The target is the mRNA interferase YafQ from Pseudomonadota: MNSKQKKAKLPRKSDHTKQFEKDWVSLSHSGRYDMRALKNTMQLLTANDEPLPAEYKDHELNGEWADHRECHVGGDFLLIYRADDKEVVFVRAGTHSELF

The starting binder is a nanobody of 115 residues: QVQLVESGGALVQPGGSLRLSCAASGFISRFNNPRWYRQAPGKEREWVAGMMLIVDLISYEDSVKGRFTISRDDARNTVYLQMNSLKPEDTAVYYCNVRRGRDYWGQGTQVTVSS

In silico complex, binder last:
């Protein structure tokens, strides 16, 4: 039996930075952002069952954000994170102008 | 310093249930990102379940989804792992983990599921 090429997609342990916590509090207090959508996106990245759907525009970042990825939670609402096969760390959340 | 103490491990028949507890002492007054891991003999420690307090996000390793539930009781400074529909492959030493500057681990509690 040679069907060993199934790539394991294992759930990741999750963590976040202190700045992400501050972002979360600020965004939640604002009332203008879909925090449920952000939570759902974080759940997808943590579960790691499949790559994010194309509409998230998930991609690697460069420069000072090397080793980070960005995805679109919705519209101009972004999530910046780091991930490998075992862990995901949520780094920032906010609008493009707030983060860049 | 900080200590985590797991308890509740036992020998149980397949299909049975157990509830594990992880009590914290020392300067940890609240679990921020509590996690459960397990390690079977001869294997690496593997992540089982985790909780991110700030977003109330709970996640599980695939093989335990629908059977295990992580929860917490802030008044008792304790995290729980409710394990239902236990299978022989769930046999392991179970550890709780928190990160606060660094990783803190308990000494583990043995769960044995034997047919």

The site on YafQ takes in helical residues (Phe20, Glu21, Trp24, Val25, Lys39, Met42, Gln43, Thr46), strand residues (Lys13 to His16, Phe90) and loop residues (Ala8, Leu10, Pro11). Numbering runs sequentially along each chain and follows no antibody scheme. All structures and outcomes here are computed predictions, untested by experiment.

Each variant makes substitutions in the binder and is compared with the parent sequence, the best design so far. Initially that is the starting nanobody, which the model cannot place reliably on the target.

Provided serine stands in place of Asn33 (CDR1) and histidine in place of Leu57 (CDR2), the binder's predicted hold loosens. One side chain shrinks and the other becomes more polar, but neither parent nor variant docks convincingly, so contacts offer no explanation.

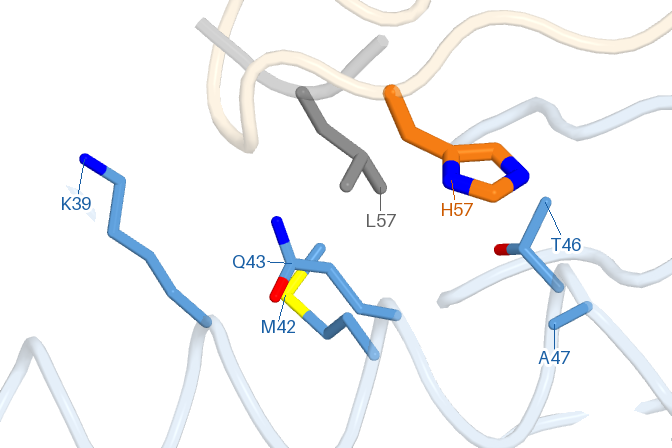
Histidine in place of Leu57 near target Lys39, Met42, Gln43, Thr46 and Ala47, with the old side chain gray, the new one orange and target residues blue. These views use one predicted model apiece and draw its polar contacts as dashes; only those that persist from model to model count as bonds in the text.

Within the binder, lysine in place of Arg35 (CDR1) and lysine in place of Ser59 (CDR2) decrease predicted affinity. The pair adds a positive charge, and the binding mode remains unresolved.

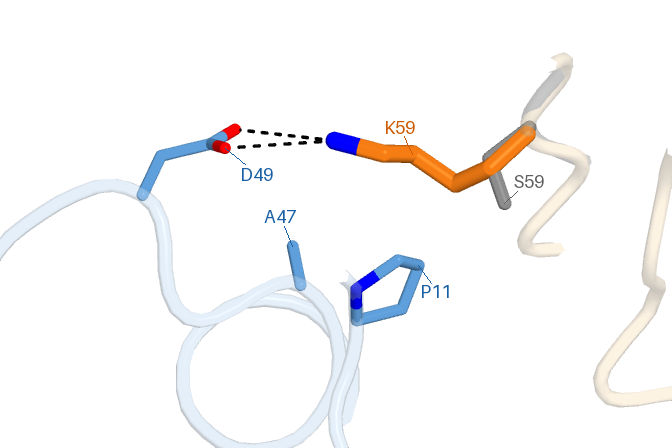
Lysine in place of Ser59, the old binder laid onto the new pose, with target Pro11, Ala47 and Asp49.

If we introduce glutamine in place of Ile54 and asparagine in place of Val55, we expect looser binding. Two hydrophobic CDR2 side chains become amides, which are costlier to bury, though there is no dependable pose against which to test that explanation.

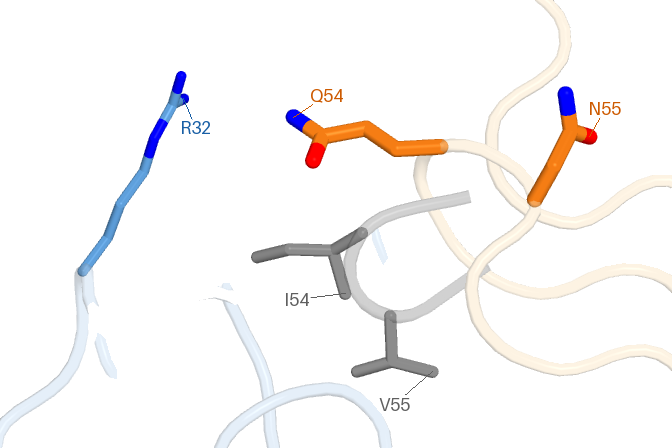
Glutamine and asparagine in place of Ile54 and Val55, the old binder laid onto the new pose, with target Arg32.

With tyrosine in place of Leu57 and glutamine in place of Arg99 (CDR3), the modelled hold loosens. CDR2 gains a ring and CDR3 loses a charge, without settling the binder on the target. The starting sequence remains the parent.

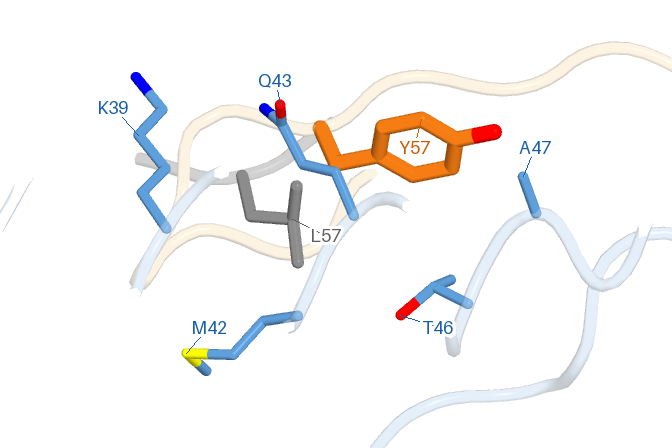
Tyrosine in place of Leu57, with target Lys39, Met42, Gln43, Thr46 and Ala47.

Serine in place of Asn32 (CDR1), together with proline in place of Ile58 (CDR2), increases predicted affinity, and this variant becomes the parent sequence. A defined pose appears, yet neither new residue touches the target consistently, so the effect may come through loop shape. The binder's Phe31 now rests on target Glu21, Trp24 and Val25, its Ile54 on target Trp24, and its Leu57 on target Gln43 and Thr46. In CDR3, Arg99 and Arg100 form salt bridges with target Asp15 and Glu21, respectively.

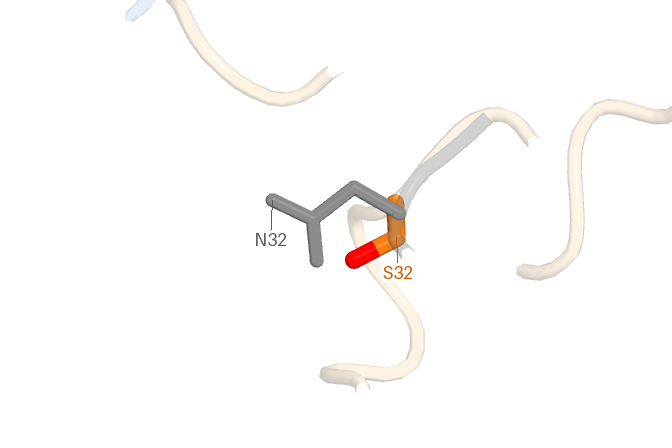
Serine in place of Asn32, with no target residue close enough to be drawn.

If we introduce proline in place of Ile54 and lysine in place of Leu57, we expect much looser binding. The pose is no longer reliable. Proline restricts the backbone where isoleucine lay against target Trp24, and lysine brings a charge to the uncharged target pair Gln43 and Thr46. Either could be responsible.

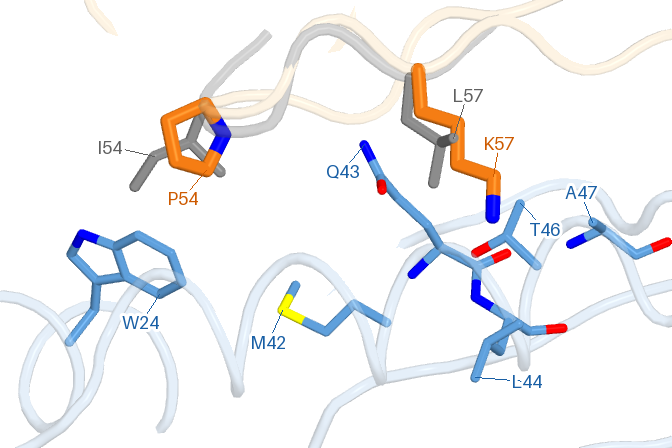
Lysine and proline in place of Leu57 and Ile54, laid onto the parent's pose, with target Trp24, Met42, Gln43, Leu44, Thr46 and Ala47.

Provided histidine is in place of Phe31 and glycine in place of Leu57, the predicted hold loosens sharply. A smaller, more polar ring replaces the one covering target Glu21, Trp24 and Val25, while glycine leaves no side chain for target Gln43 and Thr46. Weakening both patches at once plausibly explains why the binder no longer finds a clear position.

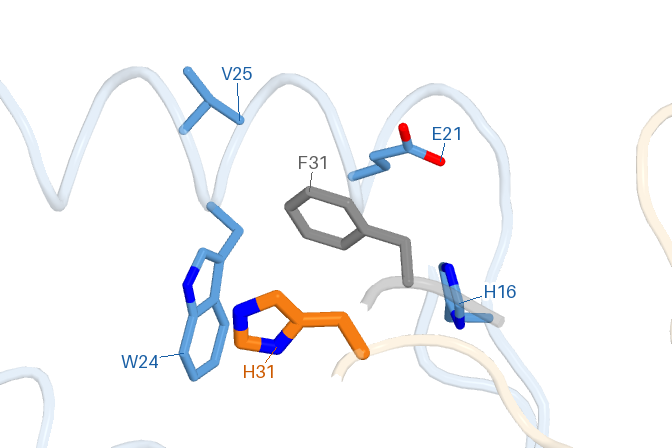
Histidine in place of Phe31, laid onto the parent's pose, with target His16, Glu21, Trp24 and Val25.

Within the binder, lysine in place of Arg30 (CDR1) and tryptophan in place of Ser59 decrease computed affinity. Arg30 only grazes target Trp24, whereas Ser59 hydrogen-bonds to the backbone of target Arg12. Tryptophan may be too bulky for that close approach, and the variant's placement is uncertain.

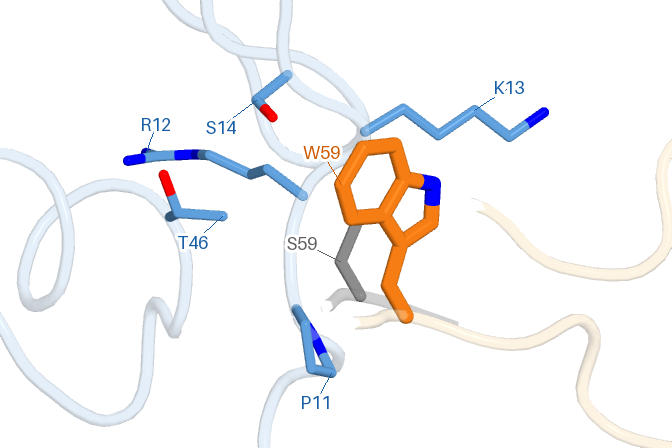
Tryptophan in place of Ser59, with target Pro11, Arg12, Lys13, Ser14 and Thr46.

If we introduce aspartate in place of Leu57 and isoleucine in place of Arg99, the prediction is far looser binding. Isoleucine cannot form arginine's salt bridge with target Asp15, and aspartate puts a short, charged group where leucine met target Gln43 and Thr46. The defined pose disappears, perhaps for both reasons.

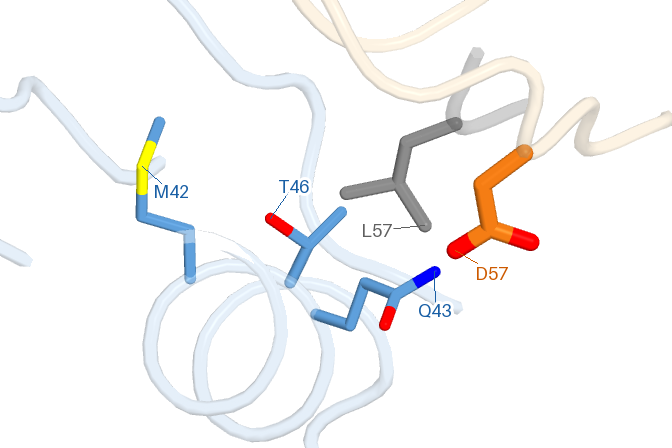
Aspartate in place of Leu57, with target Met42, Gln43 and Thr46.

With tyrosine in place of Phe31 and glycine in place of Ile54, the modelled hold loosens greatly, and docking becomes unreliable. Both parent residues lean on target Trp24. Tyrosine keeps the ring but adds a hydroxyl to accommodate, while glycine removes a hydrophobic side chain and frees the backbone. The pairing prevents a verdict on tyrosine alone.

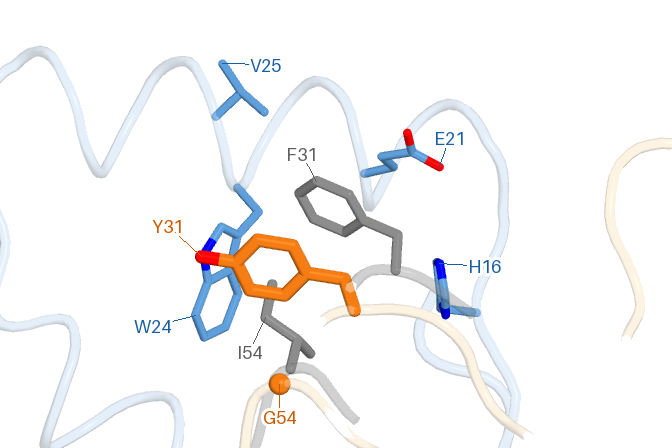
Tyrosine and glycine in place of Phe31 and Ile54, laid onto the parent's pose, with target His16, Glu21, Trp24 and Val25.

Proline in place of Ile54, combined with aspartate in place of Arg100, greatly decreases predicted affinity. Arg100 lies near the like-charged target Lys18 but pairs with target Glu21. Reversing its charge would relieve the first interaction and turn the second repulsive. With the isoleucine against target Trp24 also gone, no trustworthy pose remains. The parent still carries Ser32 and Pro58.

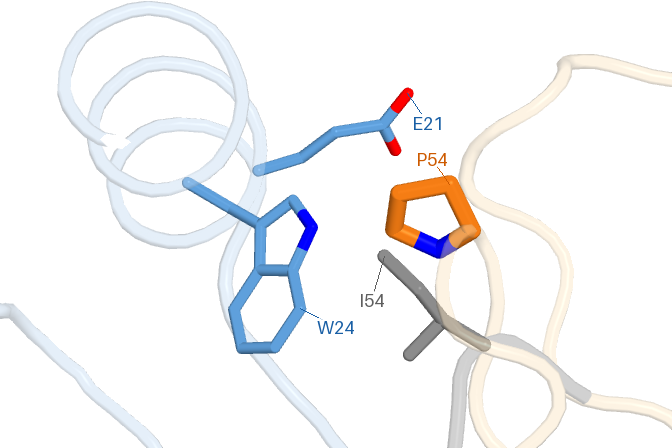
Proline in place of Ile54, with target Glu21 and Trp24.

If we introduce leucine in place of Ile54 and isoleucine in place of Pro58, we expect tighter binding. Both are carried forward. Leucine keeps the contact with target Trp24, and its different branching may fit the indole ring better. Position 58 returns to its starting residue and still has no lasting contact, showing that the pose can stand without the proline. The contacts do not reveal which substitution supplies the gain.

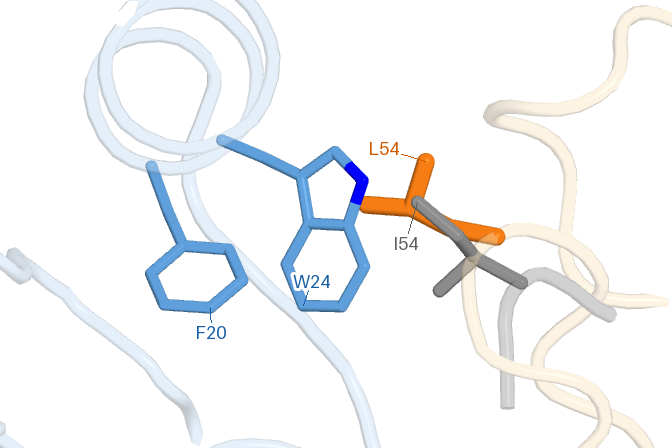
Leucine in place of Ile54, with target Phe20 and Trp24.

Provided isoleucine is in place of Leu54 and lysine in place of Arg99, the predicted hold loosens. Isoleucine still meets target Trp24. Lysine preserves the salt bridge with target Asp15 but lacks arginine's additional packing against it. Arginine's broad, flat tip may therefore matter beyond its charge, although the change at 54 could equally contribute.

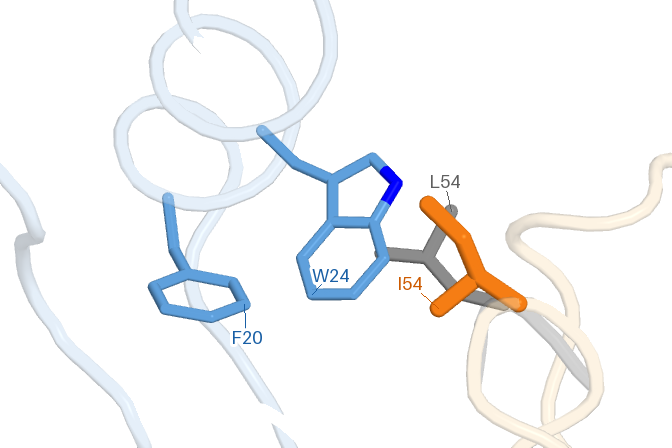
Isoleucine in place of Leu54, with target Phe20 and Trp24.

Within the binder, valine in place of Pro34 (CDR1) and glutamate in place of Asp56 (CDR2) increase computed affinity, giving a new parent sequence. Neither makes a persistent contact, and Asp56 only brushed target Gln43. Elsewhere, the binder's Leu57 gains target Phe90 and its Asp62 gains target Pro11, while its Met52 leaves target Met42. This suggests an indirect benefit from the loops settling differently.

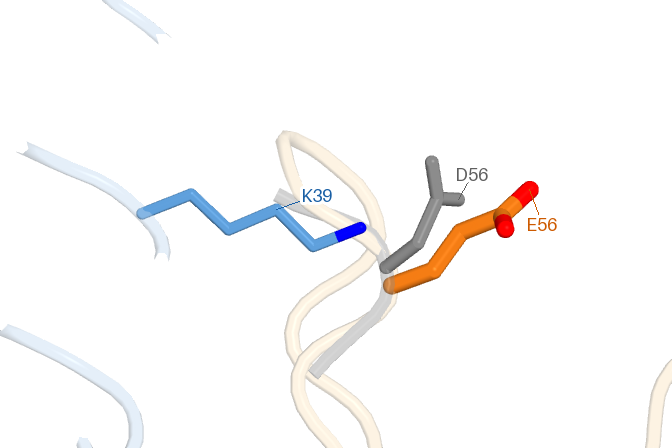
Glutamate in place of Asp56, with target Lys39.

If we introduce isoleucine in place of Leu54 and tyrosine in place of Arg99, we expect looser binding. Tyrosine gives up the salt bridge and scarcely reaches target Asp15. Isoleucine spreads across target His16, Glu21 and Trp24, and the binder's Glu56 gains a backbone hydrogen bond to target Lys39. However, the binder's Phe31 loses its backbone hydrogen bond to target His16 and its packing on target Glu21 and Val25. The new contacts apparently do not repay the lost ones, and the parent keeps Leu54 and Arg99.

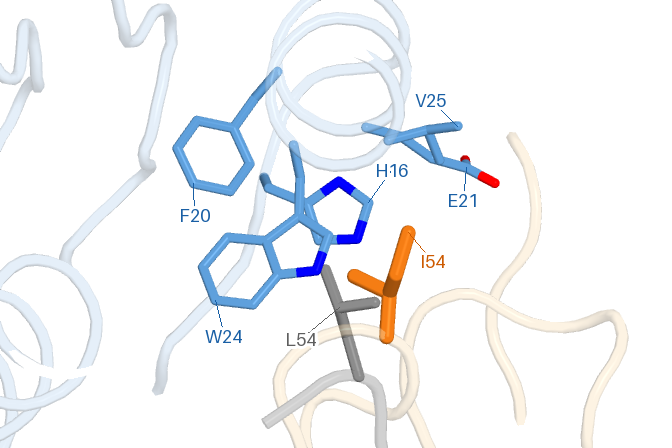
Isoleucine in place of Leu54, with target His16, Phe20, Glu21, Trp24 and Val25.

With glutamate in place of Arg35 and histidine in place of Leu57, the modelled hold tightens, and both substitutions are kept. Arg35 hydrogen-bonded to the backbone of target Ser14 but pressed against the positively charged target Lys13. Glutamate makes no stable contact, so relief of that repulsion is a plausible benefit. Histidine retains only target Gln43, where leucine also reached Met42, Thr46 and Phe90.

The pose shifts too. The binder's Phe31 regains target Trp24, its Asn33 trades a hydrogen bond with target Asp15 for bonds to target Ser14, and its framework Trp47 leaves target Arg12 and Lys13. His57 earlier appeared in a variant that fared worse, with a different partner substitution and parent, so its own contribution is unresolved.

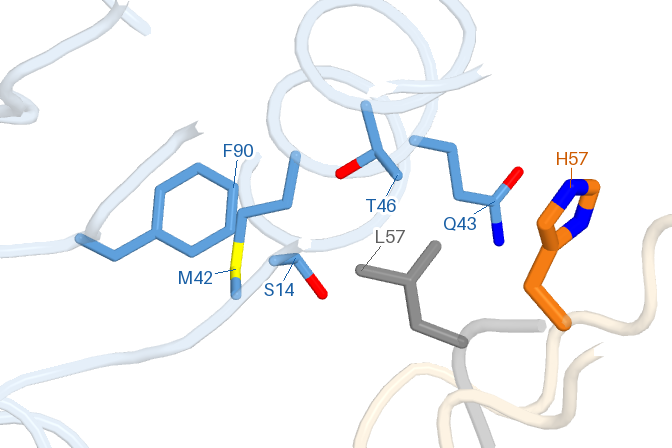
Histidine in place of Leu57, with target Ser14, Met42, Gln43, Thr46 and Phe90.

This variant is the best overall, with a confidently modelled interface and far better predicted binding than the start. It carries Ser32, Val34, Glu35, Leu54, Glu56 and His57: QVQLVESGGALVQPGGSLRLSCAASGFISRFSNVEWYRQAPGKEREWVAGMMLLVEHISYEDSVKGRFTISRDDARNTVYLQMNSLKPEDTAVYYCNVRRGRDYWGQGTQVTVSS

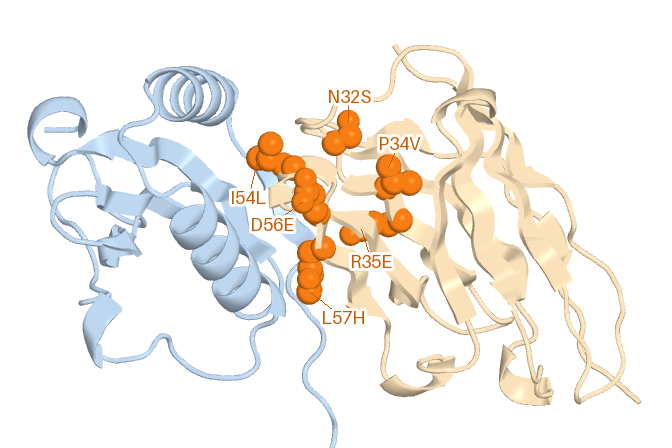
The whole final complex, target pale blue and binder pale orange, with side chains that differ from the start as orange spheres.

For YafQ, the predictions favor hydrophobic cover around its Trp24. The binder's Phe31 lies across target His16, Glu21, Trp24 and Val25, and leucine at 54 joins it on the tryptophan. On the other helical patch, the binder's Val55 sits against target Lys39, Met42 and Gln43, with His57 on target Gln43 and Met52 on target Thr46. Framework Trp47 covers target Pro11.

Along the target's strand, they favor hydrogen bonding and matched charges. The binder's Asn33 and Arg99 bond to target Ser14, Arg99 also lies against target Lys13 and Asp15, and Gly101 makes a backbone bond to target Asp15. The binder's Arg100 pairs with target Glu21 and its Asp103 with target Lys13. Its Arg30 remains near target Lys39, a possible repulsion.

Because substitutions come in pairs, the cautions are inferences. The predictions lean against polar groups at binder position 31, proline or glycine at 54, glycine or a full charge at 57, bulk at 59, replacing arginine at 99 or 100, and a positive side chain at 35 facing target Lys13. They also favor attention to loop residues such as 32, 34 and 56, which may help position the contacting side chains without touching the target themselves.